# Changes to an antibody Fv against urease subunit gamma

The target is urease subunit gamma from Ureaplasma parvum serovar 3.

Target sequence: MNLSLREVQKLLITVAADVARRRLARGLKLNYSEAVALITDHVMEGARDGKLVADLMQSAREVLRVDQVMEGVDTMVSIIQVEVTFPDGTKLVSVHDPIYK

Starting Fv, numbered sequentially along each chain: VH: QVQLVQSGAEVKKPGASVKVSCKASGYTFTSYLMNWVRQAPRQGLEWMGMIVPQDGYTRYAQKFKDRVTMTRDTSTSTVYMELSSLRSEDTAVYYCARAEMIFVISEIDYWGQGTLVTVSS VL: DIVMTQTPLSLSVTPGQPASISCRSSESIVEFLGLSLFYWYLHKPGQPPQLLIYLASYRFSGVPDRFSGSGSGTDFTLKISRVEAEDVGVYYCMQSVGFLSTFGGGTKVEIK

Backbone model:
């Protein structure tokens, strides 16, 4: 199987998000990859549910608090841009500073 | 064809401000990031900051954050970089540089022609 | 800000011979799903800089396979298996964690 880096990253997002959910349930703080994956998965699943880009940009900023991530992760996760296919075309969802205090 | 066309060379005195423009064409302006990078004489590349043209979000290098402002005008597909309180050390060629972004991964792929800013008394 | 230190500052290489450039960061470069947010650029005289290697080890489109990148954490290396005349210029490493990018100081590569 000969996948591009983008295809590999998309396949790994769901797995990393599932790991992140289990770790949060155990009271563990998320690392950088887990935090990004969890927020990205929120956007991708919300789009699948038919939510609007503007709604997803806002709701993605409500997924993780700073106390749920390892030290420094909140500042490292500054922008996430998710390409999502809608019935009317592919759109970009850009989430800024998504880890809230 | 992607093009980034910058405004012309400028000569400024210490303490003044300069505003360099970068007009984009040949692609969807709001789908890519824009970086600003400068190169002083006989020096290496220095990243100054970036803007997300879609909504105007910016991040600046610590060295410049109190003196730089980056803006954009989506109706003209143009980004601007304004550097205030100029010093002789700010003499450099200033580049705009487009980046493609997927998730948290960003790659600079096209550069403007550069704008020489000379700061002299 | 993360400081990137390149060595050597310059190289003079006989055509067809290998070259190696090192870049060391002041902090560990974070990985996204196993990929370092780390890049190599080449700045040839009279041209804008061009991307060579992205995510530490992946060649950008059109880059010859004589270029390879490796490393993780704080230590990264660009190798040119056989230097050609078209490879002359200044090589820069760059990190872009948190979209607060920093370039290394550059390594000038010349043909002797």
């Amino acid at each position: 199987m000969n996948l591009s880096l983008r295809e590999v990253q998309k396949l790994l997002i769901t797995v990393a998000a599932d790991v992140a959910r289990r770790r949060l349930a155990r009271g563990l703080k998320l690392n950088y990859s887990e935090a990004v994956a969890l927020i990205t998965d929120h956007v991708m699943e919300g789009a699948r549910d038919g939510k609007l880009v503007a709604d997803l940009m806002q709701s993605a900023r409500e997924v993780l608090r700073v106390d749920q991530v390892m030290e420094g992760v909140d500042t490292m996760v500054s922008i996430i841009q998710v390409e999502v296919t809608f019935p009317d075309g592919t759109k970009l969802v850009s989430v800024h500073d998504p880890i809230y205090k | 064809q992607v093009q980034l066309v910058q405004s012309g060379a400028e000569v400024k005195k210490p303490g003044a401000s300069v505003k360099v423009s970068c007009k984009a064409s040949g692609y969807t302006f709001t789908s890519y990031l824009m970086n600003w990078v400068r190169q002083a004489p006989r020096q290496g590349l220095e990243w100054m900051g970036m803007i997300v043209p879609q909504d105007g979000y910016t991040r600046y290098a610590q060295k410049f954050k109190d003196r730089v402002t980056m803006t954009r005008d989506t109706s003209t597909s143009t980004v601007y970089m304004e550097l205030s309180s100029l010093r002789s050390e700010d003499t450099a060629v200033y580049y705009c540089a487009r980046a493609e972004m997927i998730f948290v991964i960003s790659e600079i792929d096209y550069w403007g022609q550069g704008t020489l800013v000379t700061v002299s008394s | 800000d993360i400081v990137m230190t390149q060595t050597p500052l310059s190289l003079s290489v006989t055509p067809g011979q290998p070259a190696s450039i090192s870049c060391r960061s002041s902090e560990s470069i974070v990985e996204f799903l196993g990929l370092s947010l780390f890049y190599w650029y080449l700045h040839k005289p009279g041209q804008p800089p061009q991307l060579l290697i992205y995510l530490a080890s992946y060649r950008f489109s059109g880059v010859p396979d004589r270029f390879s990148g490796s490393g993780s954490g704080t230590d990264f290396t660009l190798k040119i298996s056989r230097v050609e005349a078209e490879d002359v210029g200044v090589y820069y490493c760059m990190q872009s964690v948190g979209f607060l990018s920093t370039f290394g100081g550059g390594t000038k590569v010349e043909i002797k």

Every structure and outcome described here comes from computational prediction, and none has been measured.

## The light-chain loops and heavy CDR3

The first mutant carries light L33H, in CDR1, and ranks worse than the starting design, which remains the running best. The leucine lies against target Gln9, Leu12 and Ser33, with a backbone hydrogen bond to Ser33. Histidine keeps most of this and hydrogen-bonds to target Gln9, but heavy CDR2 loses some contacts. The new bond probably does not compensate for putting a polar ring beside target Leu12.

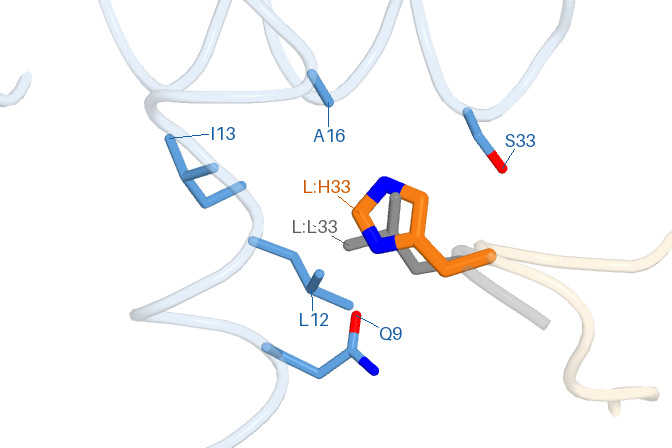
Light L33H, with the old side chain in gray, the new one in orange, and target Gln9, Leu12, Ile13, Ala16 and Ser33 in blue. Here and below, any dashes link polar atoms that lie close in one sampled model; only those that persist from model to model count as bonds in the text.

Heavy V104T, in CDR3, also ranks worse. Valine rests against target Tyr32 and Val36. Threonine, nearly the same shape, keeps both contacts and adds hydrogen bonds to target Tyr32 and the backbone of target Ile79, while heavy Met101 and Phe103 lose some packing. Burying a hydroxyl means stripping its water, which may cost more here than the bonds return.

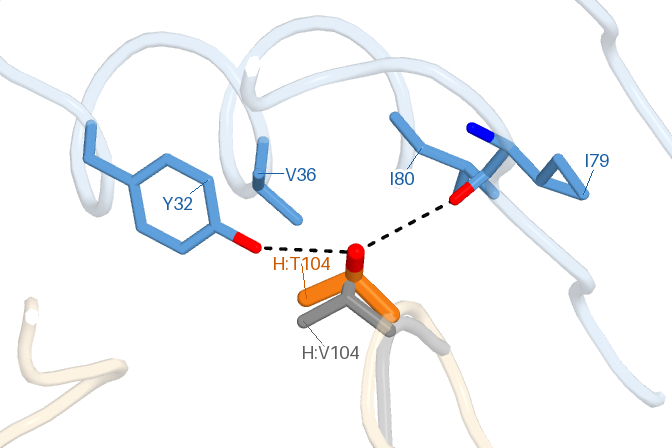
Heavy V104T among target Tyr32, Val36, Ile79 and Ile80.

With light F32Q, the design ranks far worse. The phenylalanine spans target Gln9, Tyr32, Ser33 and Val36, all on helices. The mutant cannot be placed reliably on the target, so there are no new contacts to read. The likely explanation is that this surface needs a broad hydrophobic face, which a flexible amide cannot supply.

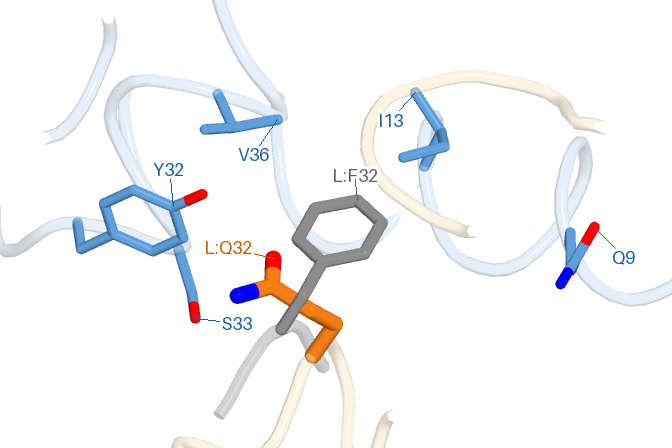
Light F32Q with target Gln9, Ile13, Tyr32, Ser33 and Val36.

Light Y58L, in CDR2, leaves the ranking about where it was and is not kept. Tyrosine leans on target Leu5, whereas leucine only grazes it, and the heavy chain gains some contacts and loses others. This particular contact with the target seems to matter little.

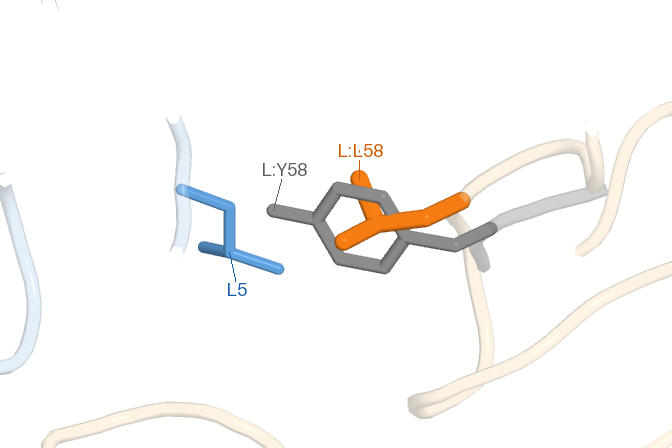
Light Y58L beside target Leu5.

Heavy F103H ranks about level with the running best, so phenylalanine stays. Its ring touches target Gln9, Lys10, Ile13, Thr40 and Val82, and of these histidine retains only Thr40. Both residues make a main-chain hydrogen bond to the backbone of target Gln81. That bond may be what counts, but the contacts do not really explain why so much packing can go.

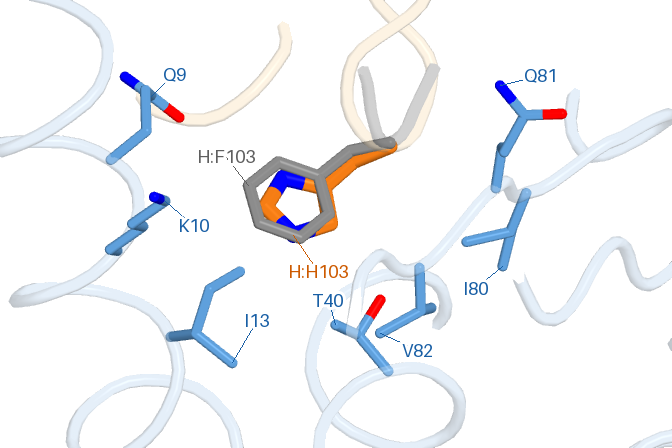
Heavy F103H surrounded by target residues including Gln9, Lys10, Ile13, Thr40, Gln81 and Val82.

## Heavy CDR3 and its neighboring loops

The next mutant combines heavy M101F, heavy I102E and light V30L. It ranks about the same and is set aside. At heavy 101, phenylalanine keeps methionine's contacts with target Ile79 and Gln81, loses Ile80 and adds a backbone hydrogen bond to Gln81. At heavy 102, where isoleucine simply lay against target Arg6, glutamate forms salt bridges with target Arg6 and Lys10 but also approaches the like charge of target Glu83. Light Leu30 meets target Tyr32 and Met76 as valine did. Gains and losses may cancel, though the changes cannot be judged separately.

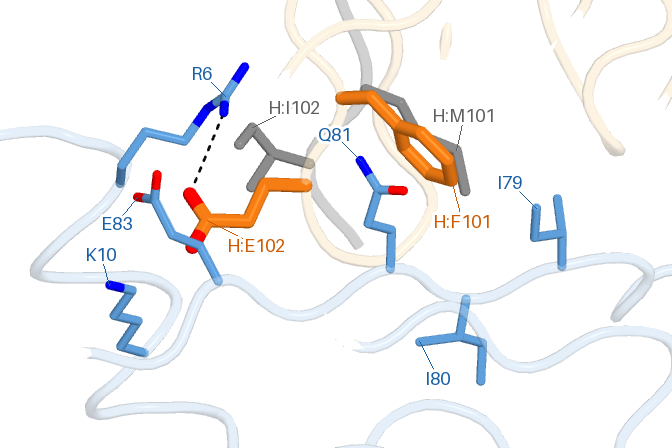
Heavy M101F and I102E with target Arg6, Lys10, Ile79, Ile80, Gln81 and Glu83.

Together, heavy R59S, heavy V104I and light V30W rank far worse. In the running best, heavy Arg59 hydrogen-bonds to target Ser78, and both valines touch target Tyr32. No trustworthy arrangement of the mutant complex emerges. Larger side chains could crowd that tyrosine, and serine may be too short to replace the arginine, but no one change can be blamed.

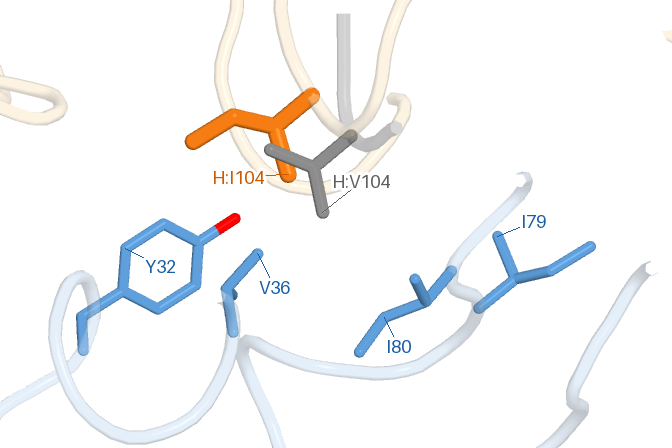
Heavy V104I with target Tyr32, Val36, Ile79 and Ile80.

A mutant with heavy M101I, light V30L and light Y58F ranks worse, leaving the starting design in place. Heavy Met101 runs along target Ile79, Ile80 and Gln81, whereas the shorter, branched isoleucine reaches only Gln81. Light Leu30 retains target Tyr32 and Met76, and light Phe58 has no consistent hold on target Leu5. Heavy Met50 and Tyr57 also come away from target Ile79. Thinner coverage of that residue is a plausible cause, although it cannot be assigned to a single change.

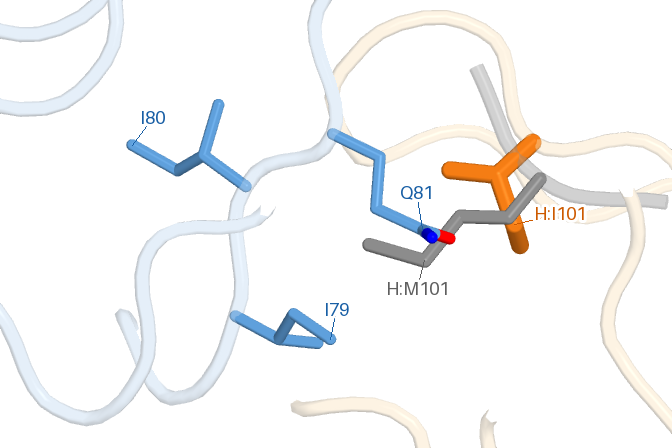
Heavy M101I alongside target Ile79, Ile80 and Gln81.

## The target's strands and the rim of the site

Heavy V52I, in CDR2, ranks better and becomes the running best. Valine only brushes target Ile79 and Ser94, while isoleucine, one carbon larger, settles against Ile79. Heavy Phe103 loses its contact with target Val82, and light Leu33 its packing against target Ser33. The gain most likely comes from closing a small gap beside a hydrophobic strand residue.

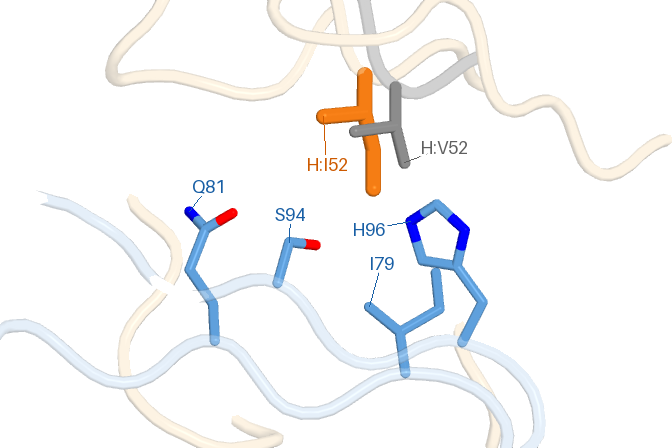
Heavy V52I near target Ile79, Gln81, Ser94 and His96.

Added to that design, heavy T30V in CDR1 makes no real difference to the ranking and is dropped. Threonine and valine both scarcely reach target Leu92, so the position is probably too peripheral for a swap of hydroxyl for methyl to register.

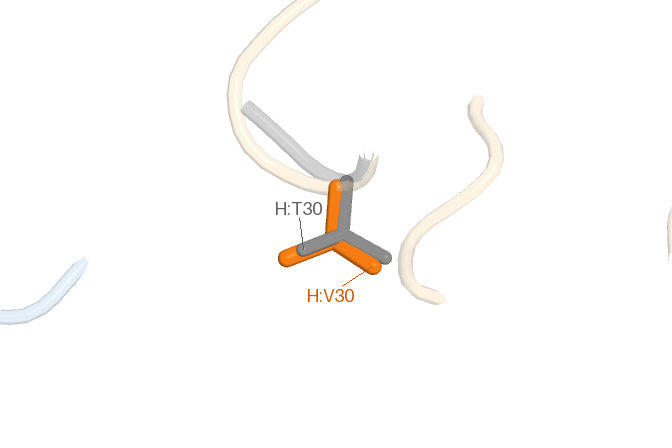
Heavy T30V, with no target residue near enough to be drawn.

Light Y58F, now on its own, ranks about the same as the running best and is not carried forward. Here phenylalanine lies against target Leu5 just as tyrosine does, which suggests that the hydroxyl is dispensable.

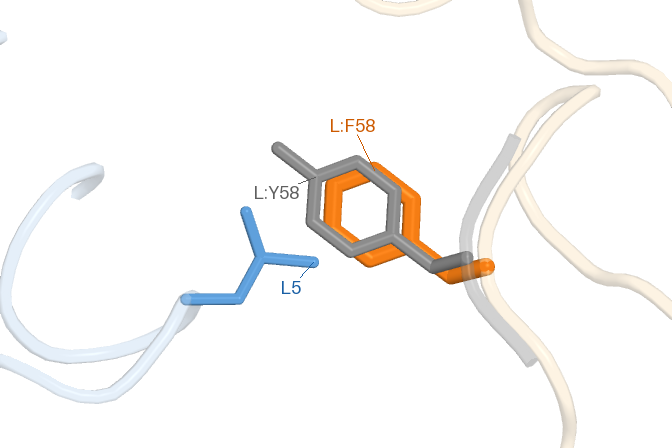
Light Y58F next to target Leu5.

## The two CDR3 loops around target Arg6 and Ile79

The combination of heavy M101I, heavy I102E and light F99G ranks better, and all three changes pass into the running best. Heavy Glu102 keeps isoleucine's contact with target Arg6 and adds a salt bridge to it. Heavy Ile101 holds target Gln81 but gives up Ile79. Light Gly99, lacking the ring that rested on target Ile79, only skims that residue and target Ser78.

The charge pair is an appealing explanation, but the same glutamate appeared in an earlier mutant that gained nothing. There it also sat near target Glu83, so its value may depend on its surroundings. Glycine might also relieve crowding or let light CDR3 relax. This mutant does not separate those possibilities.

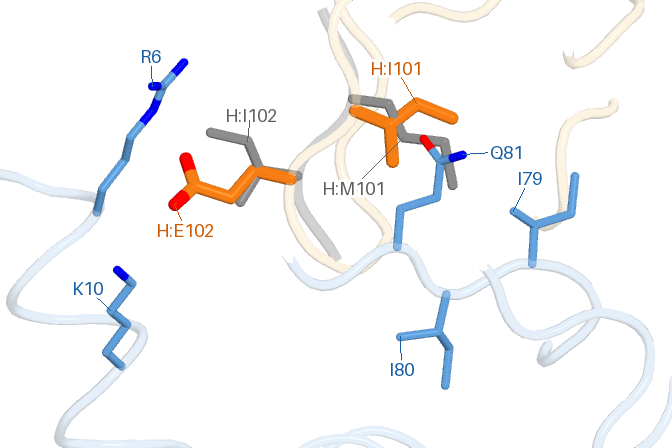
Heavy M101I and I102E with target Arg6, Lys10, Ile79, Ile80 and Gln81.

Heavy I101M, a return to the original residue, ranks slightly better and is kept. Where isoleucine touched only target Gln81, the longer, flexible methionine reaches target Ile79 as well. The previous gain therefore appears to come from heavy I102E, light F99G or both, with the isoleucine a small handicap.

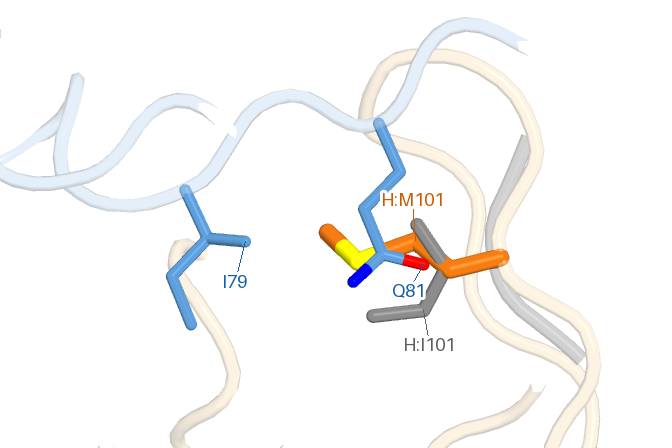
Heavy I101M beside target Ile79 and Gln81.

With heavy Q54D, heavy E102T and light G98I, the mutant ranks far worse and is discarded. Heavy Gln54 hydrogen-bonds to the backbone of target Leu92, which the shorter aspartate hardly reaches. Heavy Thr102 still touches target Arg6, but a hydrogen bond replaces the salt bridge. Light Ile98 preserves glycine's backbone bond to target Ser78 and adds bulk against target Ile79 and Gln81.

The neighbors adjust as well. Heavy Met101 loses target Ile79, and heavy Tyr57 and Arg59 lose their hydrogen bonds to target Asp97 and Ser78 respectively, although the arginine gains a salt bridge to target Asp97. Lost polar pairings and crowding at the strand could both contribute, in unknown shares.

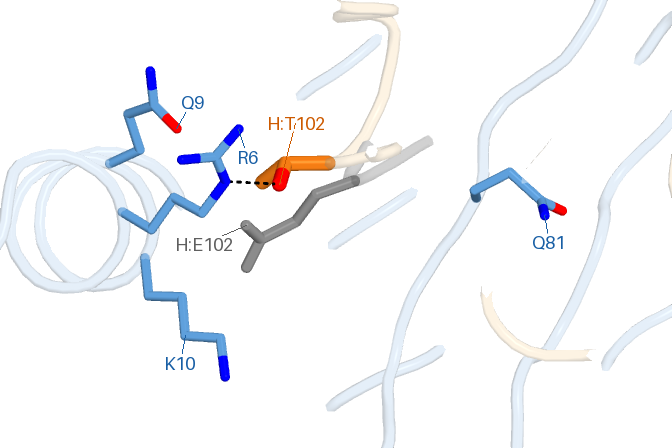
Heavy E102T with target Arg6, Gln9, Lys10 and Gln81.

## The whole interface

The best design overall carries heavy V52I, heavy I102E and light F99G. It ranks far better than the start, and its interface is predicted with confidence.

Final Fv: VH: QVQLVQSGAEVKKPGASVKVSCKASGYTFTSYLMNWVRQAPRQGLEWMGMIIPQDGYTRYAQKFKDRVTMTRDTSTSTVYMELSSLRSEDTAVYYCARAEMEFVISEIDYWGQGTLVTVSS VL: DIVMTQTPLSLSVTPGQPASISCRSSESIVEFLGLSLFYWYLHKPGQPPQLLIYLASYRFSGVPDRFSGSGSGTDFTLKISRVEAEDVGVYYCMQSVGGLSTFGGGTKVEIK

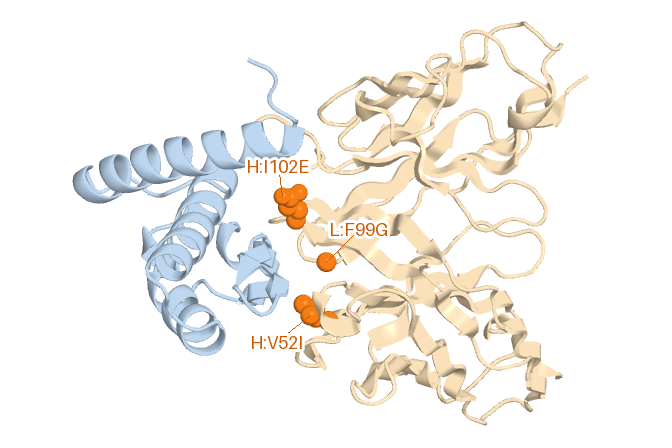
The final complex, with the target in pale blue, the binder in pale orange and the side chains that differ from the start as orange spheres.

Along the target's strands, the predictions favor well-fitted hydrophobic cover for Ile79. Isoleucine at heavy 52 is the clearest case, with a slight preference for methionine over isoleucine at heavy 101, and heavy Met50 and Tyr57 complete the patch. Bulk alone does not appear to be enough, since the best design has glycine at both light 98 and light 99. Around the patch, heavy Gln54, Asp55, Tyr57 and Arg59 make modelled hydrogen bonds to target Leu92, His96, Asp97 and Ser78 respectively.

On the helical side, the predictions favor phenylalanine at light 32, leucine at light 33 and valine at heavy 104, which between them cover target Leu12, Ile13, Tyr32 and Val36. Target Arg6 is met by glutamates at heavy 100 and 102, though the support for the latter comes only in company with light Gly99. Heavy 103 bonds to the backbone of target Gln81 with either phenylalanine or histidine, and light 58 and heavy 30 tolerate the substitutions tried singly.

The predictions argue against polar replacements at light 32, light 33 and heavy 104, even where they add hydrogen bonds. They also disfavor the combinations that add bulk near target Tyr32 or Ile79 while shortening the binder's polar side chains around the site.